Designing a minibinder for beta-lactoglobulin-1, swap by swap

The target is beta-lactoglobulin-1: TNIPQTMQDLDLQEVAGKWHSVAMAASDISLLDSEEAPLRVYIEKLRPTPEDNLEIILREGENKGCAEKKIFAEKTESPAEFKINYLDEDTVFALDSDYKNYLFLCMKNAATPGQSLVCQYLARTQMVDEEIMEKFRRALQPLPGRVQIVPDLTRMAERCRI

The starting minibinder is: MFERLLRLLERLLRELKEQGVSSRQIRYFIHLVRSAERSYRETGDEEEFRRARRSIFRRVRRYFRRNGIDVDLDELEQ

Backbone model:
Amino acid sequence: TNIPQTMQDLDLQEVAGKWHSVAMAASDISLLDSEEAPLRVYIEKLRPTPEDNLEIILREGENKGCAEKKIFAEKTESPAEFKINYLDEDTVFALDSDYKNYLFLCMKNAATPGQSLVCQYLARTQMVDEEIMEKFRRALQPLPGRVQIVPDLTRMAERCRI
Amino acid sequence: MFERLLRLLERLLRELKEQGVSSRQIRYFIHLVRSAERSYRETGDEEEFRRARRSIFRRVRRYFRRNGIDVDLDELEQ
Repeated sequence: TNIPQTMQDLDLQEVAGKWHSVAMAASDISLLDSEEAPLRVYIEKLRPTPEDNLEIILREGENKGCAEKKIFAEKTESPAEFKINYLDEDTVFALDSDYKNYLFLCMKNAATPGQSLVCQYLARTQMVDEEIMEKFRRALQPLPGRVQIVPDLTRMAERCRI
Repeated sequence: MFERLLRLLERLLRELKEQGVSSRQIRYFIHLVRSAERSYRETGDEEEFRRARRSIFRRVRRYFRRNGIDVDLDELEQ
């Protein structure tokens, strides 16, 4: 029997507002390991809608700069899981949040989760809290694909990090 | 057979970068190809590999149609 990987009790309105991508992890590090990596994106803001859908505002790096994009995440029967269409990722889901300090948010392709999974530790400030980072590591453990945290993310300034 | 598709995708990636146009979708296709090859090397599961191969070609064809890229992928898939 599988342990549930998503929050059972997400309060969507409480995730609203600014967030910072302070750590990232992937089932395949090549999804994240450079400015040009296909799923290296920086979450800037989350905006719940009146219909309980979610707008995700993010920035992505490309050759010469940063582009802002908005992804529409459509609610599902699961309160912490949303349908998206971003590249080949079709699912966004939340692992855990205290709303005031952190949110662990993942994307996957539901047909191949161990090959497409990317997760982020989102924080309300730009600083990493080591106790929350340990929570992030634990939240990643049951996920398919041997999810690994990208090393040195905070050591390199990136153009699109906010 | 992925060798030919991978060469095509890498050529397209270089062209898009030179033009300053977004290349993230092409990089994601390259990731899918390499992931499928890695899985096959590790498991030897030919049916899984064949399914993955069909899926990847279908996705690339759809992208090419949407973007007006006139390349015959049927030869590469064969």

All structures here are computed, so every effect on binding is a prediction rather than a measurement.

What does R27H do in the binder's second helix? It scores about level with the baseline, which is the starting design until a mutant beats it. Arg27 lies against the target's Glu36 and hydrogen-bonds to its backbone, whereas the shorter histidine rests on the target's Pro38. One modest contact seems to stand in for another, and the baseline keeps arginine.

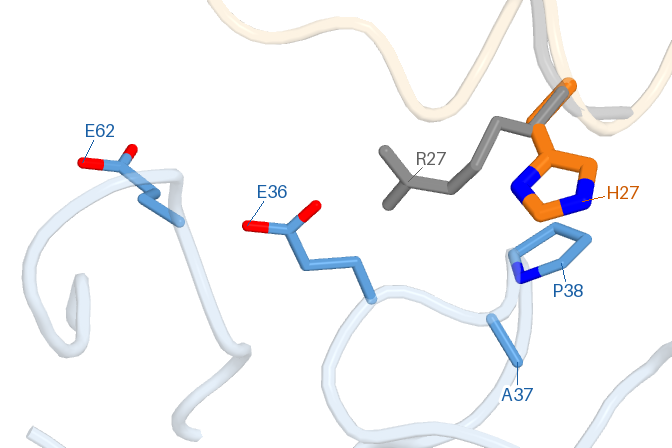
R27H near the target's Glu36, Ala37, Pro38 and Glu62, with the old side chain gray, the new one orange and target residues blue. These views use one predicted model apiece and draw its polar contacts as dashes; the text counts only contacts that most of the models share.

How does S35T fare, two turns along the same helix? Predicted binding is essentially unchanged. Ser35 only grazes the target's Gln115, while threonine, with its extra methyl group, packs against that residue and hydrogen-bonds to the target's Asp28. The added contacts bring no clear benefit, so the swap is left behind.

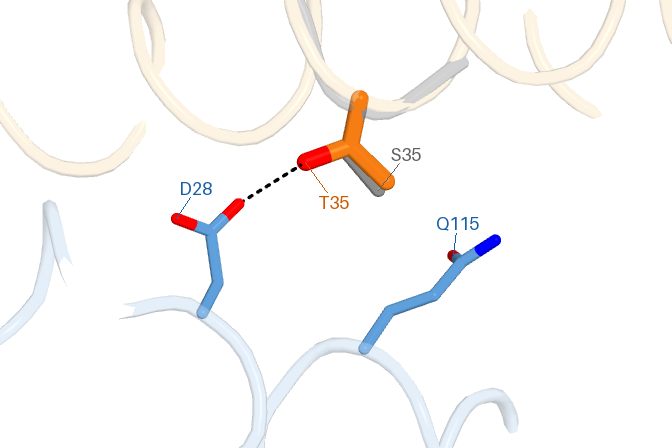
S35T with the target's Asp28 and Gln115.

What happens with R38N, also in the second helix? The computed effect is neutral. Arg38 forms a salt bridge with the target's Asp28, and the short, uncharged asparagine makes no lasting contact. Elsewhere, the binder's Arg24 gains packing on the target's Pro38 and loses its salt bridge to Glu62. The charge pair at position 38 appears dispensable, though it stays in the baseline.

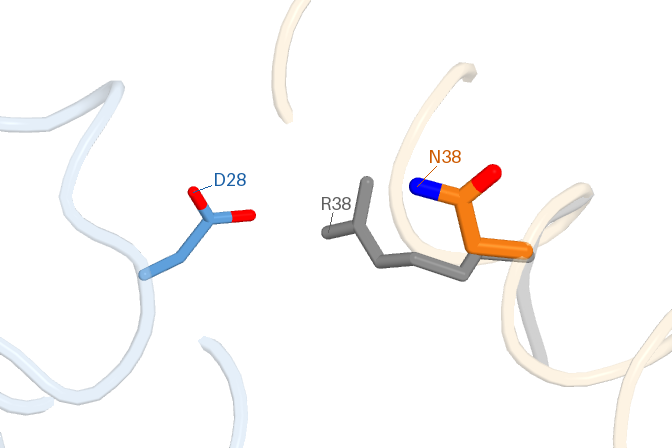
R38N with the target's Asp28.

And H31Y, in the middle of that helix? The model sees little difference. His31 packs on the target's Asp28 and Leu31, and hydrogen-bonds to Asp28, Ser30 and the backbone of Gln115. The larger tyrosine ring keeps the packing but bonds only to Asp28. The binder's Arg24 also lets go of the target's Glu62, and the binder's Tyr28 comes off Leu31. This site apparently tolerates a different ring, but the swap is not adopted.

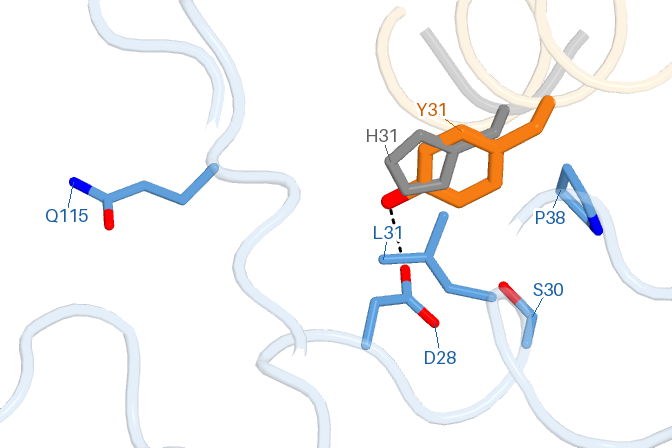
H31Y among the target's Asp28, Ser30, Leu31, Pro38 and Gln115.

Where does Q25M, near the start of the second helix, leave the design? It scores much like the baseline. Gln25 packs against the target's Leu87, and methionine touches both Leu87 and Asp88, while the binder's Tyr28 loses contact with the target's Leu31. A greasy side chain is a natural partner for leucine, but glutamine's carbon stem may already do that job. Glutamine remains.

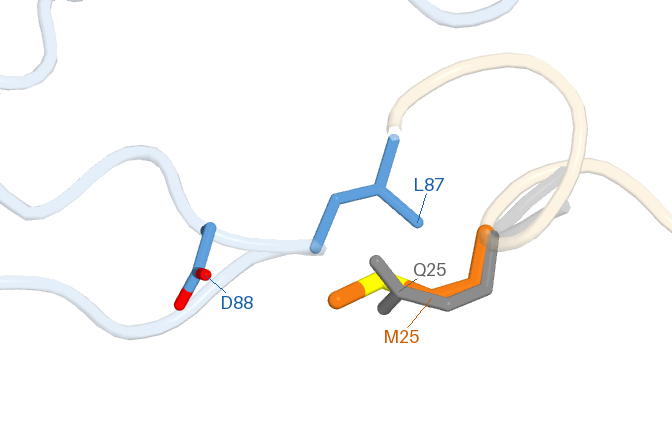
Q25M beside the target's Leu87 and Asp88.

What about E46R, a charge reversal in the third helix? It is neither more nor less likely to bind, by the model. Neither side chain holds any contact with the target, although the backbone of the binder's Val21 picks up a hydrogen bond to the target's Asn63. The position is probably too remote for its charge to matter, and the baseline stands.

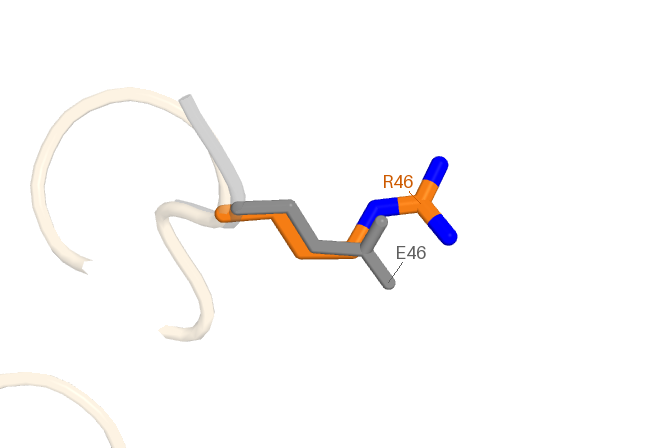
E46R, with no target residue close enough to be drawn.

How does R24H, at the start of the second helix, turn out? It is predicted to diminish binding. Arg24 hydrogen-bonds to the target's backbone at Ala37, Pro38, Arg40 and Gly61, packs on Glu60, and forms salt bridges with Glu60 and Glu62. With histidine, the model cannot place the binder with confidence, so there are no new contacts to read. A short, mostly uncharged ring plausibly lacks the reach and charge for this acidic site. Arginine stays.

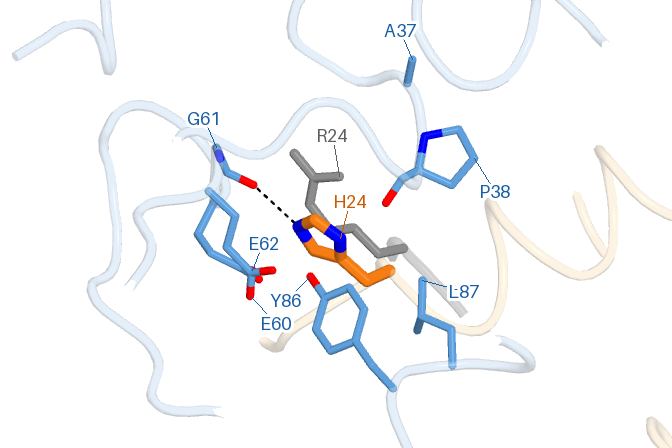
R24H with the target's Ala37, Pro38, Glu60, Gly61, Glu62, Tyr86 and Leu87.

What comes of H31R, another swap at position 31? Predicted binding holds steady. In place of histidine's contacts, arginine bonds to the target's backbone at Ser30, forms a salt bridge with Asp33 and packs on Ala37 and Pro38. The binder's Tyr28 gains packing and a hydrogen bond at the target's Ser116, while the binder's Arg24 settles on Pro38 and its Arg27 stops packing on Glu36. This stretch of the target seems to accept several arrangements about equally, and histidine is retained.

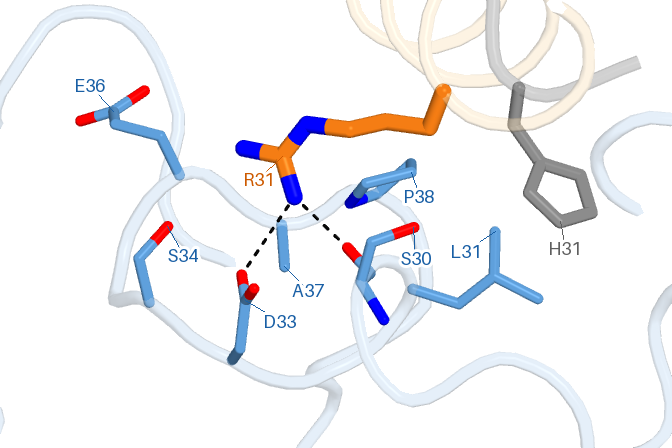
H31R near the target's Ser30, Leu31, Asp33, Ser34, Glu36, Ala37 and Pro38.

What does the model make of R24K? It scores on a par with the baseline. Lysine packs on the target's Pro38 and Glu60 but reproduces neither arginine's backbone hydrogen bonds nor its salt bridges, and the binder's His31 loses its bond to the target's Gln115. Set beside the histidine mutant, this suggests that a long, flexible, positive side chain matters more here than any particular bond. The baseline keeps Arg24.

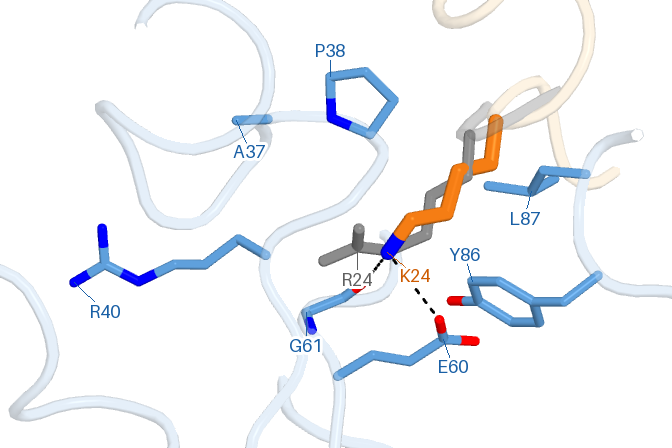
R24K with the target's Ala37, Pro38, Arg40, Glu60, Gly61, Tyr86 and Leu87.

How does L32R play out, midway along the second helix? The predicted effect is negligible. Leu32 just brushes the target's Asp88, whereas arginine forms a salt bridge with it and hydrogen-bonds to Thr112. The binder's Arg24 also gains packing on the target's Pro38. The charges match, but the cost of stripping water from charged groups may cancel the reward for pairing them. The swap is not carried forward.

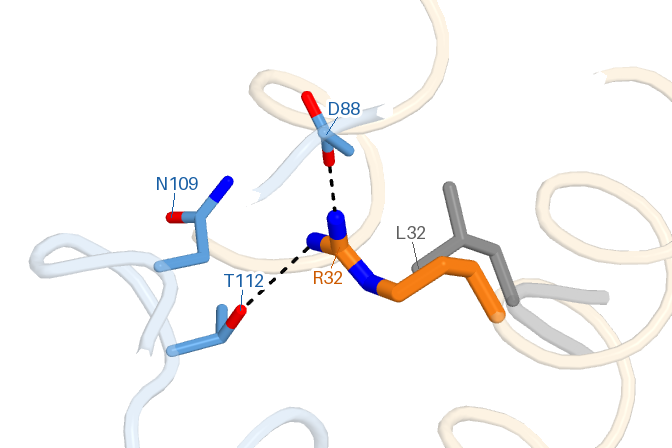
L32R with the target's Asp88, Asn109 and Thr112.

And R27N, back at position 27? It is computed to make no real difference. Like histidine before it, asparagine gives up the packing and backbone bond at the target's Glu36 and leans on Pro38. With a ring and a small amide both accepted, the position seems to need neither arginine's length nor its charge. The baseline is unchanged.

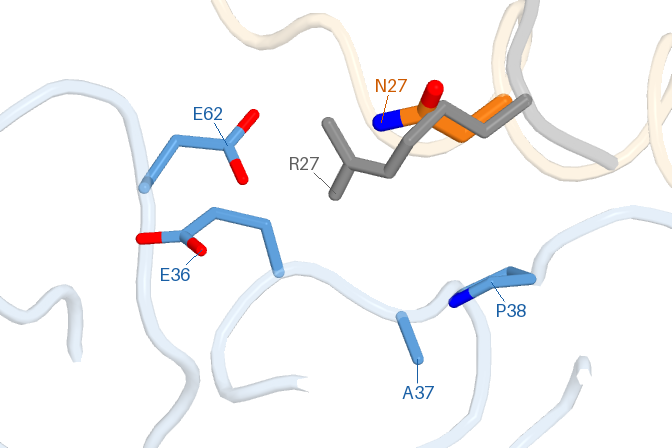
R27N near the target's Glu36, Ala37, Pro38 and Glu62.

What is the result of R24Y? The mutant scores below the baseline and is dropped. Arginine's network with the target's backbone, Glu60 and Glu62 has no dependable replacement to inspect, because the modeled placement of the binder becomes uncertain. Tyrosine has considerable reach, but it is bulky, stiff and uncharged. Both rings tried here fare worse while lysine holds level, which points to a need for flexibility, positive charge or both.

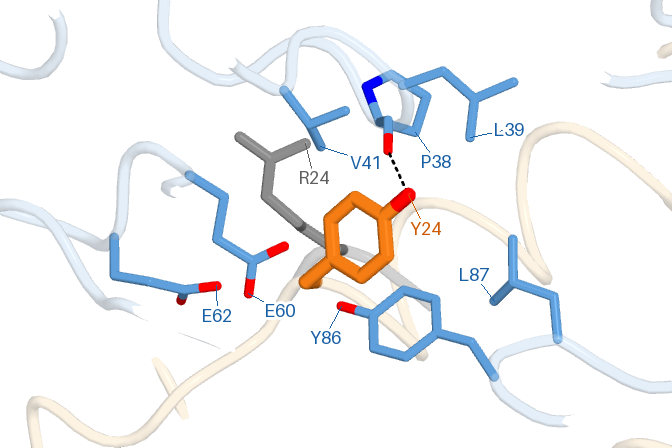
R24Y with the target's Pro38, Leu39, Val41, Glu60, Glu62, Tyr86 and Leu87.

What does K17N do in the first helix? Predicted binding stays about where it was. Lys17 forms a salt bridge with the target's Glu36, while asparagine has no persistent partner, and the binder's Arg27 loses its bond to the backbone of that same glutamate. As with position 38, this charge pair appears to contribute little. Lysine stays all the same.

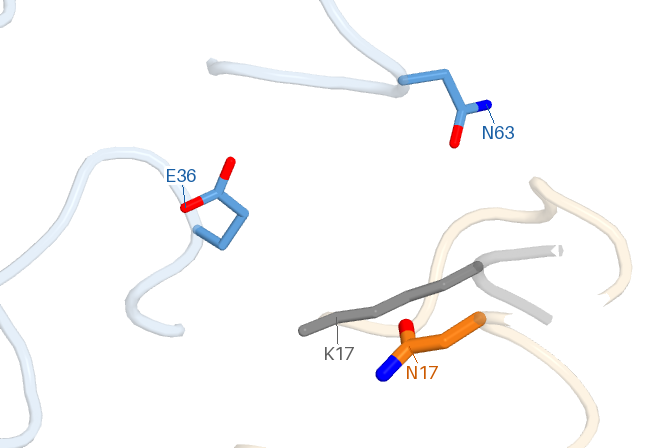
K17N with the target's Glu36 and Asn63.

How does F29L fare in the second helix? It is predicted to boost binding and becomes the new baseline. Neither phenylalanine nor leucine makes steady contact with the target, but the neighbors rearrange. The binder's Tyr28 trades a hydrogen bond to the target's Glu89 for bonds to Asp90 and Asn109, and the binder's His31 gains one to Ser116. Meanwhile, the binder's Arg24 loses its salt bridge to Glu62 and its Arg27 loses the backbone bond to Glu36. The smaller hydrophobic side chain may let the helix sit differently, though the contacts alone do not establish the cause.

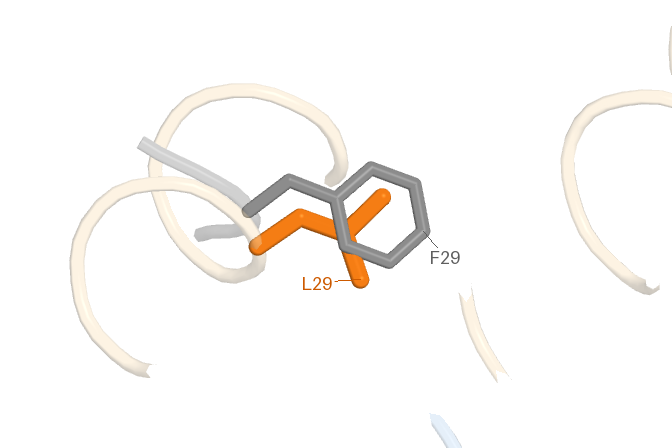
F29L, with no target residue near enough to be drawn.

What happens when G20Y is added, in the loop between the first two helices? The predicted effect is negative against the F29L baseline. Both glycine and tyrosine hydrogen-bond through their backbone to the target's Asn63, so the differences lie farther away. The binder's Tyr28 returns to the target's Glu89, losing its bond to Asp90 and its packing on Leu39, and the binder's His31 releases Ser116. Glycine allows backbone angles that other residues find costly, so replacing it may strain the loop and shift the next helix. Gly20 is kept.

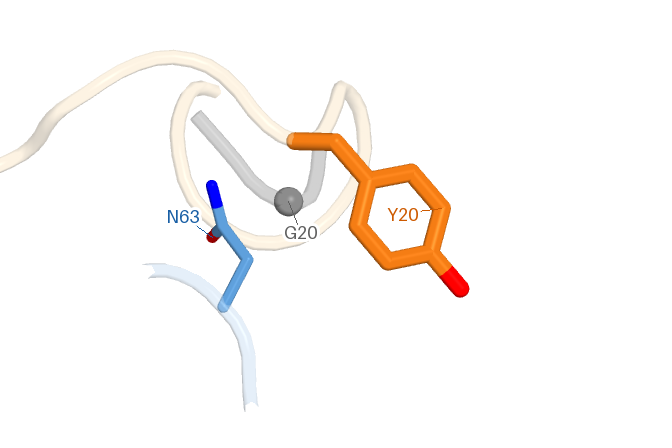
G20Y beside the target's Asn63.

And what does S55D, in the third helix, do to the F29L baseline? It is computed to be strongly favorable, and it is kept. Ser55 hardly reaches the target's Ala111, whereas aspartate packs against it and hydrogen-bonds to Asn109, whose amide is a suitable donor for a carboxylate. The binder's Arg59 gains a salt bridge to the target's Asp90 and a bond to the backbone of Glu89. The binder's Tyr28 gives up its bond to Asn109 and packs on Ser116. Aspartate may both anchor the third helix and help orient Arg59, one turn away.

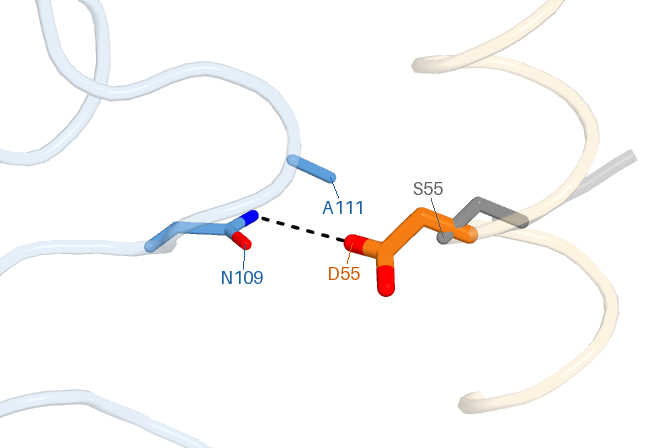
S55D with the target's Asn109 and Ala111.

The best design is F29L/S55D, which scores far above the starting design and has a confidently modeled interface: MFERLLRLLERLLRELKEQGVSSRQIRYLIHLVRSAERSYRETGDEEEFRRARRDIFRRVRRYFRRNGIDVDLDELEQ

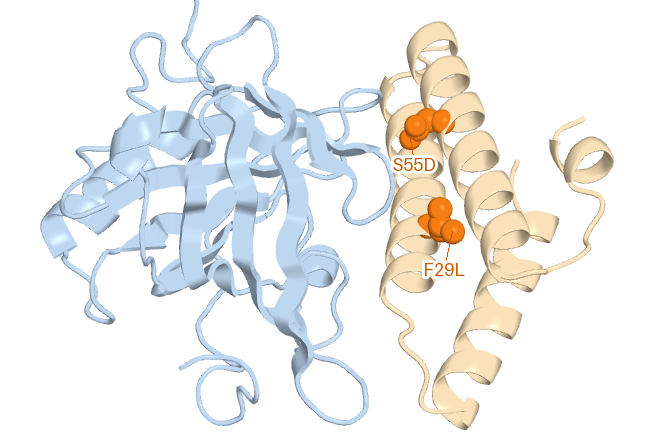
The final complex, with the target pale blue, the binder pale orange and the side chains that differ from the start as orange spheres.

So what does this target want from a binder? The predictions favor a long, flexible, positive side chain at binder position 24, arginine or lysine, facing the target's Glu60 and the loop around Pro38. In the final model, the binder's Tyr28 packs among the target's Leu31, Pro38, Leu39, Leu87 and Ser116, flanked by the binder's Gln25 and His31. Tyr28 was never swapped, so the case for an aromatic ring there rests on its contacts alone.

On the third helix, the predictions favor aspartate at 55, against the target's Asn109 and Ala111. Beside it, the binder's Arg58, Arg59 and Arg62, also never swapped, pair with the target's Glu89, Asp90 and Asp88, respectively. Away from direct contact, leucine is preferred to phenylalanine at binder position 29.

The swaps to avoid, by the model, are histidine or tyrosine at binder position 24 and tyrosine in place of Gly20. Binder positions 17, 25, 27, 31, 32, 35, 38 and 46 tolerate the swaps tried on the starting design, and an extra salt bridge or hydrogen bond there does not by itself improve predicted binding.